# A helical minibinder on the sheet of a YwqK family antitoxin

The binder covered a stretch of β-sheet on its target, a bacterial antitoxin of the YwqK family. Tyrosines and aliphatic side chains lined the strands, while the adjoining loops presented charged groups and a phenylalanine. Every effect on binding described here, like every structure, was computed rather than measured.

Target sequence: MEINKVYGTLDGSWTKWYADGKKEEEGKYKGGIKVGTWSRFSMAGTIVEEWNYDTKGRNLYEITYYDNGTVKEYRVFFSKTIQEYNVDGSIKGDKIPFN

Starting binder sequence: SEPVEEMIKIMFDMFLAYMREYNRIKKKLKKAGGDDAKRLKRQLARIQKIISAMLDFIEALLDLDEALKKGKDTKKALKDVKKALKKLLKALKQ

Here is the predicted structure of the unmutated complex.
Amino acid sequence: MEINKVYGTLDGSWTKWYADGKKEEEGKYKGGIKVGTWSRFSMAGTIVEEWNYDTKGRNLYEITYYDNGTVKEYRVFFSKTIQEYNVDGSIKGDKIPFN
Amino acid sequence: SEPVEEMIKIMFDMFLAYMREYNRIKKKLKKAGGDDAKRLKRQLARIQKIISAMLDFIEALLDLDEALKKGKDTKKALKDVKKALKKLLKALKQ
């Protein structure tokens, strides 16, 4: 059974590790809140998900990825929309609203 | 919709376009060597500055939008938008 390890502080760089020493998740805190880009990785080391906070902690966007590293979904919180993409990078239909 | 809201939506579309270009070039760099690798690294640095400036501009626009919706004074938010726009235009020109 793998044991995940978490290192970091509420101010500065934060990293969570898989038991094999590869990064599972990483980002930054400032003043106890998440800021900047946060990333989650597969056990194989490929990017799975990325989300972002501005300097006031507002969640701006979320991106999910196909295994080959191309964008699968782009979620924008201001407009409450999702843009989907095909694995080849082409747009997959119209933007979809979410609640 | 209000002009500020439309600008924010446009900027998110542009931001994603630059993010996708950044990722495309990063993928090409993995296979590159010599002068090609140096050129691609310069492109990545330029795009990274543009992306950073775009996020700063989006944040300033969000602050302005919030002030407008709450009926608050907009002088500081407008000043921040102008400053962030100048930074973005400079990054685009490099």
């Amino acid at each position: 059974m793998e044991i995940n390890k978490v290192y970091g502080t509420l101010d500065g760089s934060w990293t969570k590790w898989y038991a094999d020493g590869k990064k599972e998740e990483e980002g930054k805190y400032k003043g106890g809140i998440k800021v900047g880009t946060w990333s989650r990785f597969s056990m194989a080391g490929t990017i799975v998900e990325e989300w972002n906070y501005d300097t006031k902690g507002r969640n701006l966007y979320e991106i999910t990825y196909y295994d080959n590293g191309t964008v699968k979904e782009y979620r924008v919180f201001f407009s409450k929309t999702i843009q989907e993409y095909n694995v080849d990078g082409s747009i997959k239909g119209d933007k979809i609203p979410f609640n | 919709s209000e002009p500020v809201e439309e600008m924010i939506k446009i900027m998110f579309d542009m931001f994603l376009a630059y993010m996708r270009e950044y990722n495309r070039i990063k993928k090409k760099l993995k296979k590159a060597g010599g002068d090609d690798a140096k050129r691609l690294k310069r492109q990545l640095a330029r795009i990274q500055k543009i992306i950073s400036a775009m996020l700063d501009f989006i944040e300033a626009l969000l602050d302005l939008d919030e002030a407008l919706k709450k009926g608050k004074d907009t002088k500081k938010a407008l000043k921040d938008v102008k400053k962030a726009l100048k930074k973005l235009l400079k990054a685009l020109k490099q």

The 94-residue binder laid its first helix across target Leu60, Tyr61, Tyr74, Val76 and Tyr85. Its second helix turned acidic side chains toward the target loop bearing Lys56 and Arg58, and both helices touched target Phe78. Each round began from the best design so far and was judged against it.

## The first helix and the tyrosine-rich strands

Round 1 introduced p.Leu16Glu into the first helix, and the ranking stayed about level. Like leucine, glutamate lay against target Tyr74 and Tyr85, and it added a hydrogen bond to Tyr85. That bond may have offset the cost of drawing a carboxylate partly out of water. The binder kept Leu16.

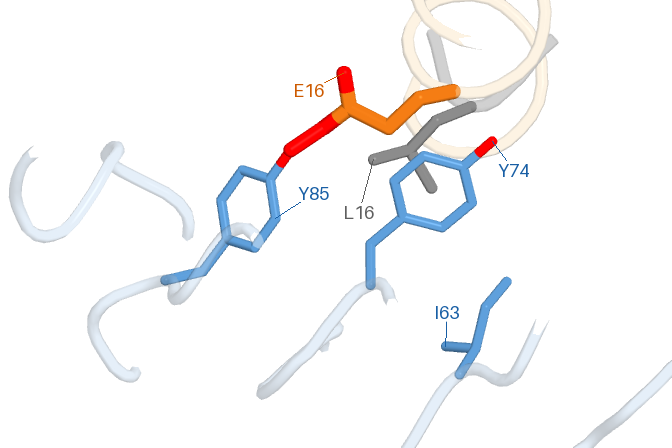
The p.Leu16Glu site, with the old side chain in gray, the new one in orange, and target Ile63, Tyr74 and Tyr85 in blue. These views use one predicted model apiece and draw its polar contacts as dashes; the discussion ignores those that don't recur across predictions.

In round 2, p.Asn23Val made the modelled interaction stronger. Farther along the same helix, asparagine had only grazed target Tyr65, whereas valine brushed Tyr65 and Gly69. Such light contacts explained little, although a small nonpolar group may have suited this margin better than an amide. Val23 was carried forward.

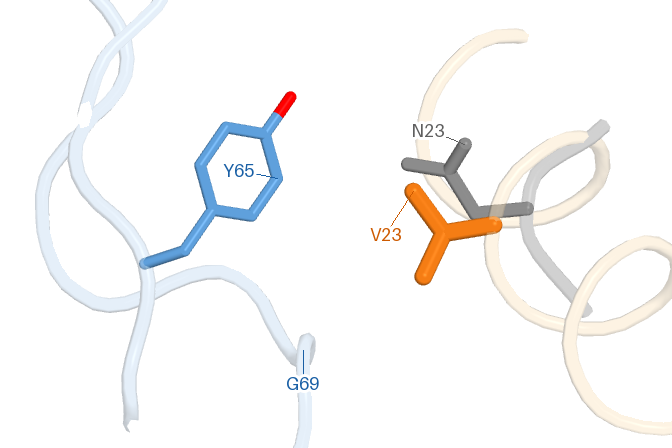
The substitution p.Asn23Val beside target Tyr65 and Gly69.

## The sheet and its bordering loops

Round 3 combined p.Met19Arg/p.Leu55Phe/p.Glu59Ser and ranked worse. On the first helix, Arg19 replaced a loosely touching methionine and formed a salt bridge with target Glu50. On the second, Phe55 spread over target Asn52, Tyr53, Asp54, Leu60 and Tyr61. Binder Ser59 hydrogen-bonded to target Asp54 and Arg58, but gave up glutamate's hydrogen bonds to Thr55 and salt bridge with Lys56. Those losses may have outweighed the gains, though no substitution was isolated. All were discarded.

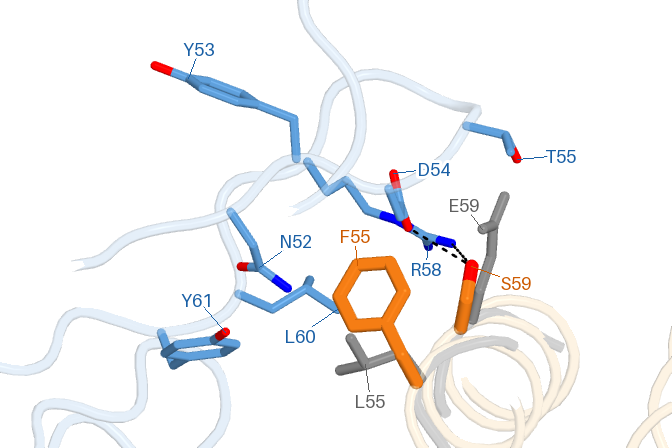
The substitutions p.Glu59Ser and p.Leu55Phe among target Asn52, Tyr53, Asp54, Thr55, Arg58, Leu60 and Tyr61.

With p.Ile8Val/p.Arg20Tyr/p.Val23Lys, round 4 underperformed in silico and was set aside. Binder Val8 still touched target Phe78, and binder Lys23 made a salt bridge with target Glu50 and a hydrogen bond to Tyr65. Tyrosine at position 20 met target Val71 but lost arginine's contacts with Tyr85 and Gly89. That loss, or the removal of the previously favored Val23, could have been responsible.

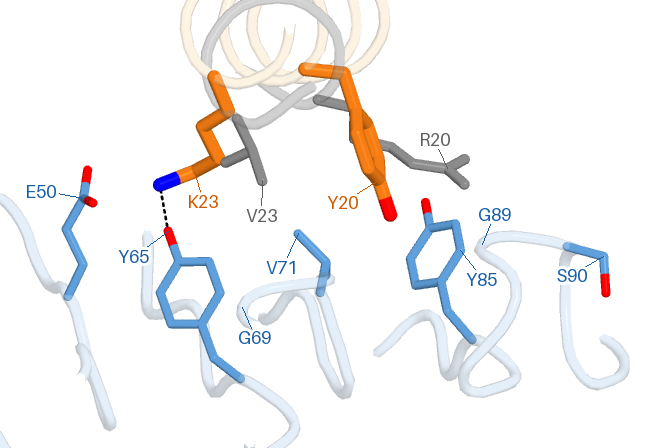
The substitutions p.Arg20Tyr and p.Val23Lys with target Glu50, Tyr65, Val71, Tyr85 and Gly89.

The charge reversal p.Lys9Glu, in round 5, made no appreciable difference. Either side chain rested on target Phe78 and Ser79, suggesting that the contact depended little on charge. Elsewhere, binder Phe15 gained contact with target Tyr74, and binder Glu59 lost its salt bridge to target Lys56. Lys9 was retained.

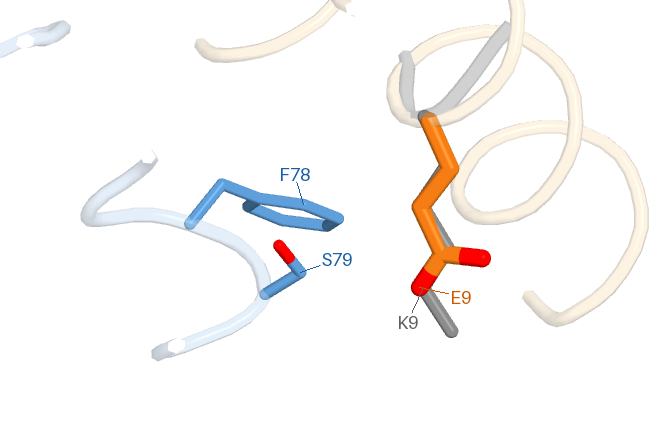
The substitution p.Lys9Glu next to target Phe78 and Ser79.

Round 6 tested p.Lys27Ser, which ranked about the same and was not adopted. The lysine, late in the first helix, had hydrogen-bonded to the backbone of target Asn68, while serine made no lasting contact. This peripheral bond was apparently worth little, perhaps because water competed for it.

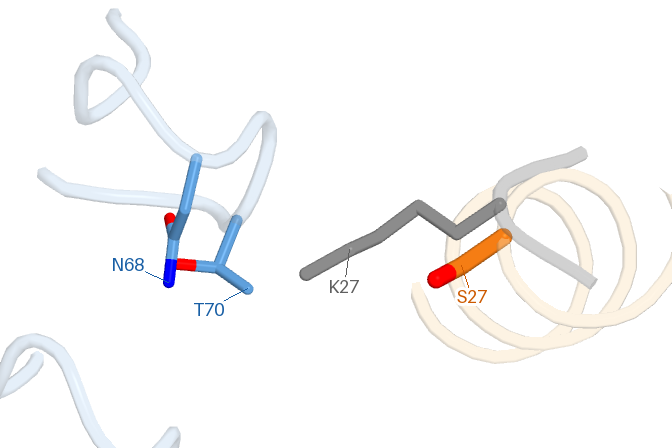
The substitution p.Lys27Ser near target Asn68 and Thr70.

## The middle of the first helix

In round 7, p.Ile8Tyr/p.Phe15Ile/p.Met19Ile was disfavored by the calculation. Binder Tyr8 stayed on target Phe78, and binder Ile19 settled against target Tyr61 and Ile63. However, Ile15 only skimmed target Tyr61 and Tyr74, whereas phenylalanine had rested against Tyr61. Binder Lys9 and Asp65 also left target Phe78, with Lys9 nearing the like charge of target Lys95. Removing a ring from among the tyrosines was one plausible cause, and the variant was dropped.

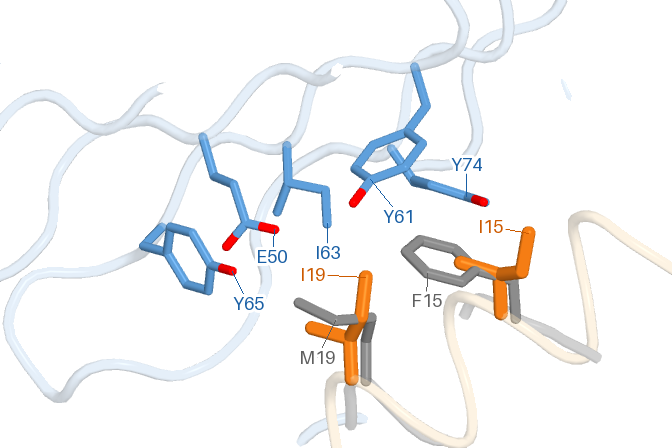
The substitutions p.Met19Ile and p.Phe15Ile with target Glu50, Tyr61, Ile63, Tyr65 and Tyr74.

In round 8, p.Phe15His/p.Met19Val/p.Arg20Leu outperformed the best design so far in silico. Binder His15 kept a ring against target Tyr61 and both touched and hydrogen-bonded to Tyr74. Val19 sat on target Ile63, which methionine had scarcely reached. Leu20 traded arginine's hydrogen bond to the backbone of target Gly89 for nonpolar contact with Val71, while staying on Tyr85. Binder Leu16 also reached target Gln83, and binder Asp65 left target Phe78.

A polar ring and compact aliphatic groups probably suited a surface that mixed hydroxyls with hydrocarbon, although the credit could not be divided among them. All three substitutions were carried forward.

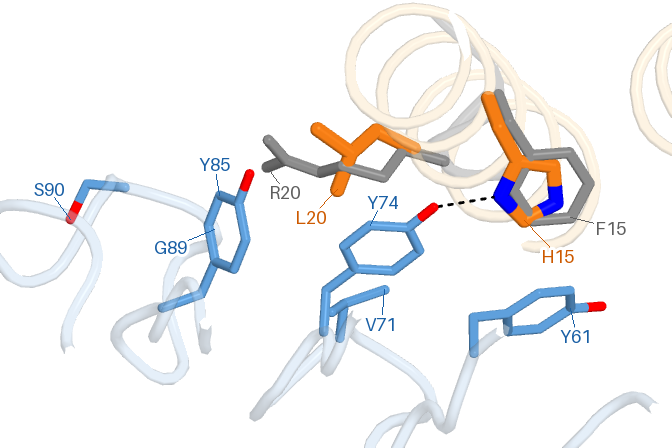
The substitutions p.Arg20Leu and p.Phe15His with target Tyr61, Val71, Tyr74, Tyr85 and Gly89.

## The phenylalanine loop and the charged loop

Round 9 placed p.Glu5Leu near the start of the first helix, with essentially no change in rank. Leucine touched target Phe78 as glutamate had, while binder Lys9 slipped away from Phe78 and Ser79. Extra hydrophobicity brought no evident return, so Glu5 stayed.

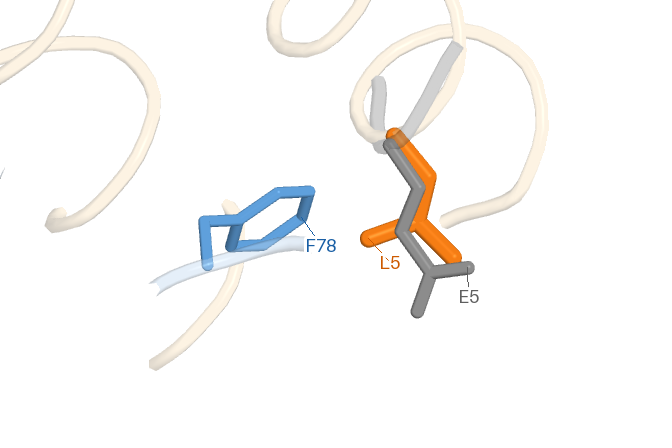
The substitution p.Glu5Leu beside target Phe78.

On the second helix, p.Leu55Met/p.Glu59Pro/p.Leu62Met left the modelled interaction about as strong in round 10. Binder Met55 kept the contact with target Tyr61, and Met62 added target Leu60 to Arg58 and Phe78. Pro59 lost glutamate's bonds to target Thr55 and Lys56, but lay against Asp54 and Leu60 and made a backbone hydrogen bond to Arg58. Binder Glu66 lost its salt bridge. New packing and relief of the repulsion from target Asp54 may have balanced the polar losses. The set was not kept.

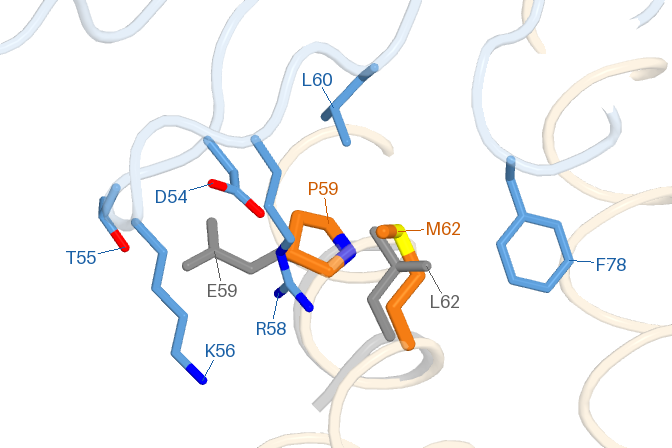
The substitutions p.Glu59Pro and p.Leu62Met with target Asp54, Thr55, Lys56, Arg58, Leu60 and Phe78.

## The central patch and its charged rim

Round 11 brought in p.Phe12Leu/p.Leu16His/p.Leu20Phe and ranked far worse. Binder Phe12 had spanned target Leu60 and Val76, with a backbone hydrogen bond to Tyr74; leucine held only Val76. His16 preserved the existing contacts and hydrogen-bonded to target Tyr85, while Phe20 added target Gly89 to Val71 and Tyr85. The lost contacts pointed to position 12, but the new rings might also have fitted poorly. None of the substitutions survived.

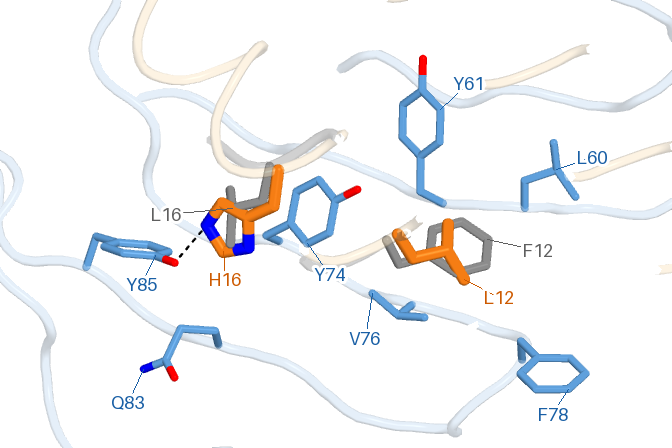
The substitutions p.Phe12Leu and p.Leu16His with target Leu60, Tyr74, Val76, Gln83 and Tyr85.

The p.Asp13Asn substitution of round 12 was neither favored nor disfavored. A salt bridge from the first helix to target Lys95 became a hydrogen bond, suggesting that a neutral polar partner sufficed. The binder retained Asp13.

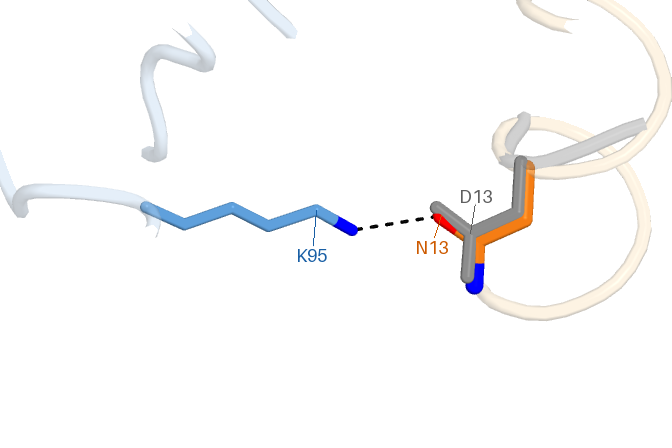
The substitution p.Asp13Asn facing target Lys95.

With p.Ile8His/p.Leu16Ser/p.Glu66Arg in round 13, the modelled interaction became much weaker. Binder His8 still met target Phe78, but the small Ser16 kept only target Tyr74, losing Gln83 and Tyr85. Arg66 replaced a salt bridge to target Arg58 with a close pairing of positive charges. Binder Lys9 also lost its loop contacts, while Lys27 gained target Thr70. Thinner packing and repulsion could each have contributed, and the variant was rejected.

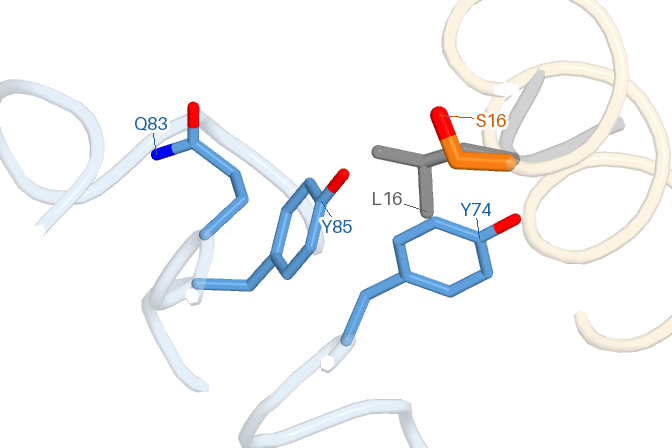
The substitution p.Leu16Ser with target Tyr74, Gln83 and Tyr85.

Round 14, p.Phe12Arg/p.Leu16Phe/p.Glu59Gln, was heavily disfavored and went no further. The variant could not be placed reliably on the target, so its contacts were unknown. In the earlier arrangement, Arg12 would have brought a charge onto target Leu60 and Val76, Phe16 would have added bulk, and Gln59 could not have kept the salt bridge to target Lys56. These explanations remained conjectural.

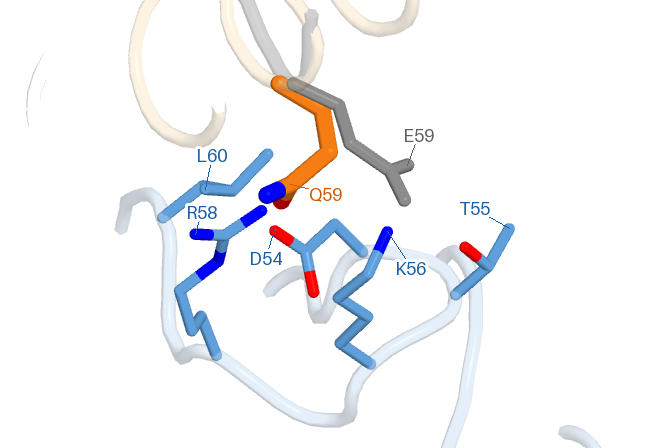
The substitution p.Glu59Gln, overlaid on the earlier design's pose, with target Asp54, Thr55, Lys56, Arg58 and Leu60.

## The amino-terminal turns of the first helix

Round 15 repeated p.Lys9Glu in the newer background, and the ranking again held steady. Glutamate kept contact with target Phe78 but not Ser79, which implied that the serine mattered little. Lys9 remained.

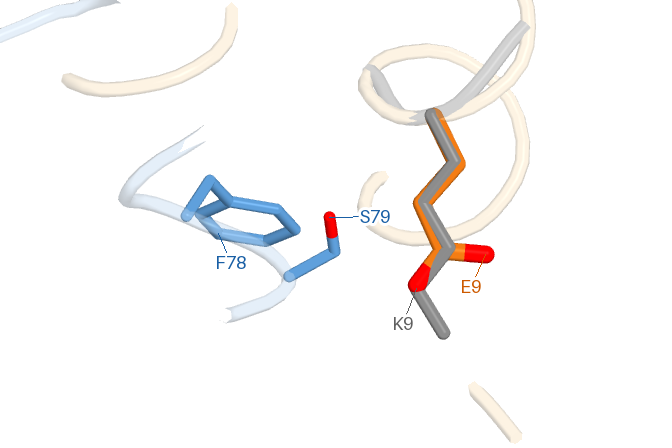
The substitution p.Lys9Glu with target Phe78 and Ser79.

In round 16, p.Glu5Thr performed on a par with the best design so far in silico and was not taken up. Threonine touched target Phe78, as glutamate and leucine had, consistent with a position indifferent to charge.

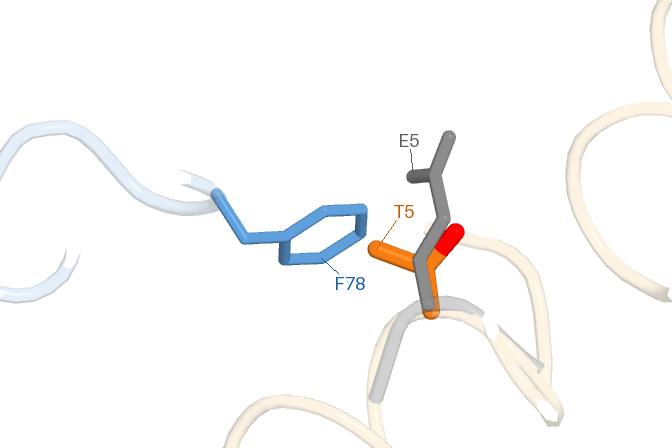
The substitution p.Glu5Thr next to target Phe78.

Round 17 applied p.Ile8Val and ranked much the same. The shorter side chain still reached target Phe78, so isoleucine's extra carbon seemed dispensable. Binder Glu59 gained a backbone hydrogen bond to target Arg58, without evident benefit. Ile8 was kept.

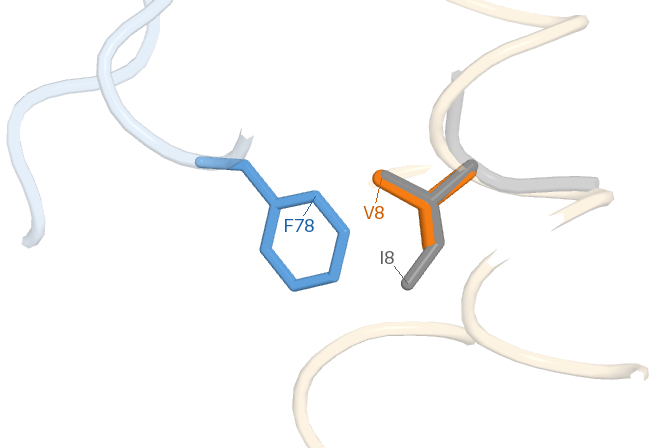
The substitution p.Ile8Val alongside target Phe78.

## The interface as a whole

The best design overall came from round 8 and carried p.Phe15His/p.Met19Val/p.Arg20Leu/p.Asn23Val. It ranked far better than the starting binder, and its interface was predicted with confidence.

Final binder sequence: SEPVEEMIKIMFDMHLAYVLEYVRIKKKLKKAGGDDAKRLKRQLARIQKIISAMLDFIEALLDLDEALKKGKDTKKALKDVKKALKKLLKALKQ

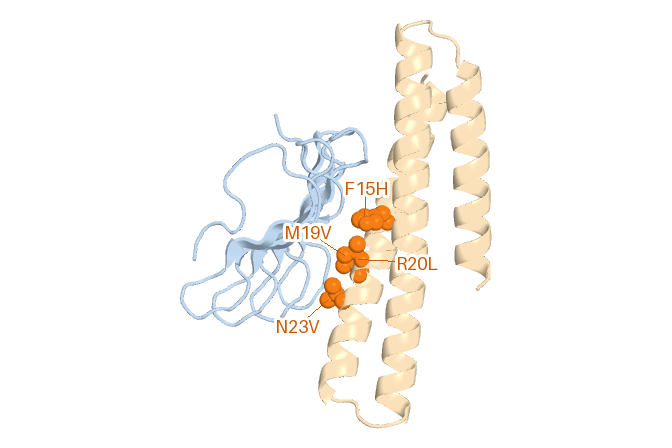
The final complex, with the target in pale blue, the binder in pale orange and the side chains that differ from the start as orange spheres.

The predictions favored a largely nonpolar stripe along the binder's first helix: Phe12 over target Leu60 and Val76, and Leu16 against target Tyr74, Gln83 and Tyr85. They also favored, as a set, a hydrogen-bonding ring at position 15 beside target Tyr61 and Tyr74, valine at 19 on target Ile63, and leucine at 20 on target Val71 and Tyr85. The small, nonpolar Val23 was the only gain traced to a single substitution.

On the second helix, the favored design set Leu55 on target Tyr61, Leu62 on target Arg58 and Phe78, and acidic residues at 59, 63 and 66 opposite target Lys56 and Arg58, although one combination containing Pro59 did about as well. Binder positions 5, 8, 9, 13 and 27 tolerated the single substitutions tried.

The calculation disfavored combinations that replaced Phe12, shrank Leu16 to serine while setting a positive charge beside target Arg58, removed the ring at 15, or put an aromatic residue at 20. Variants that reached target Glu50 with a basic side chain also ranked worse. Each warning came from grouped substitutions, but together they suggested that predicted binding depended more on a close fit to the sheet than on added polar bonds.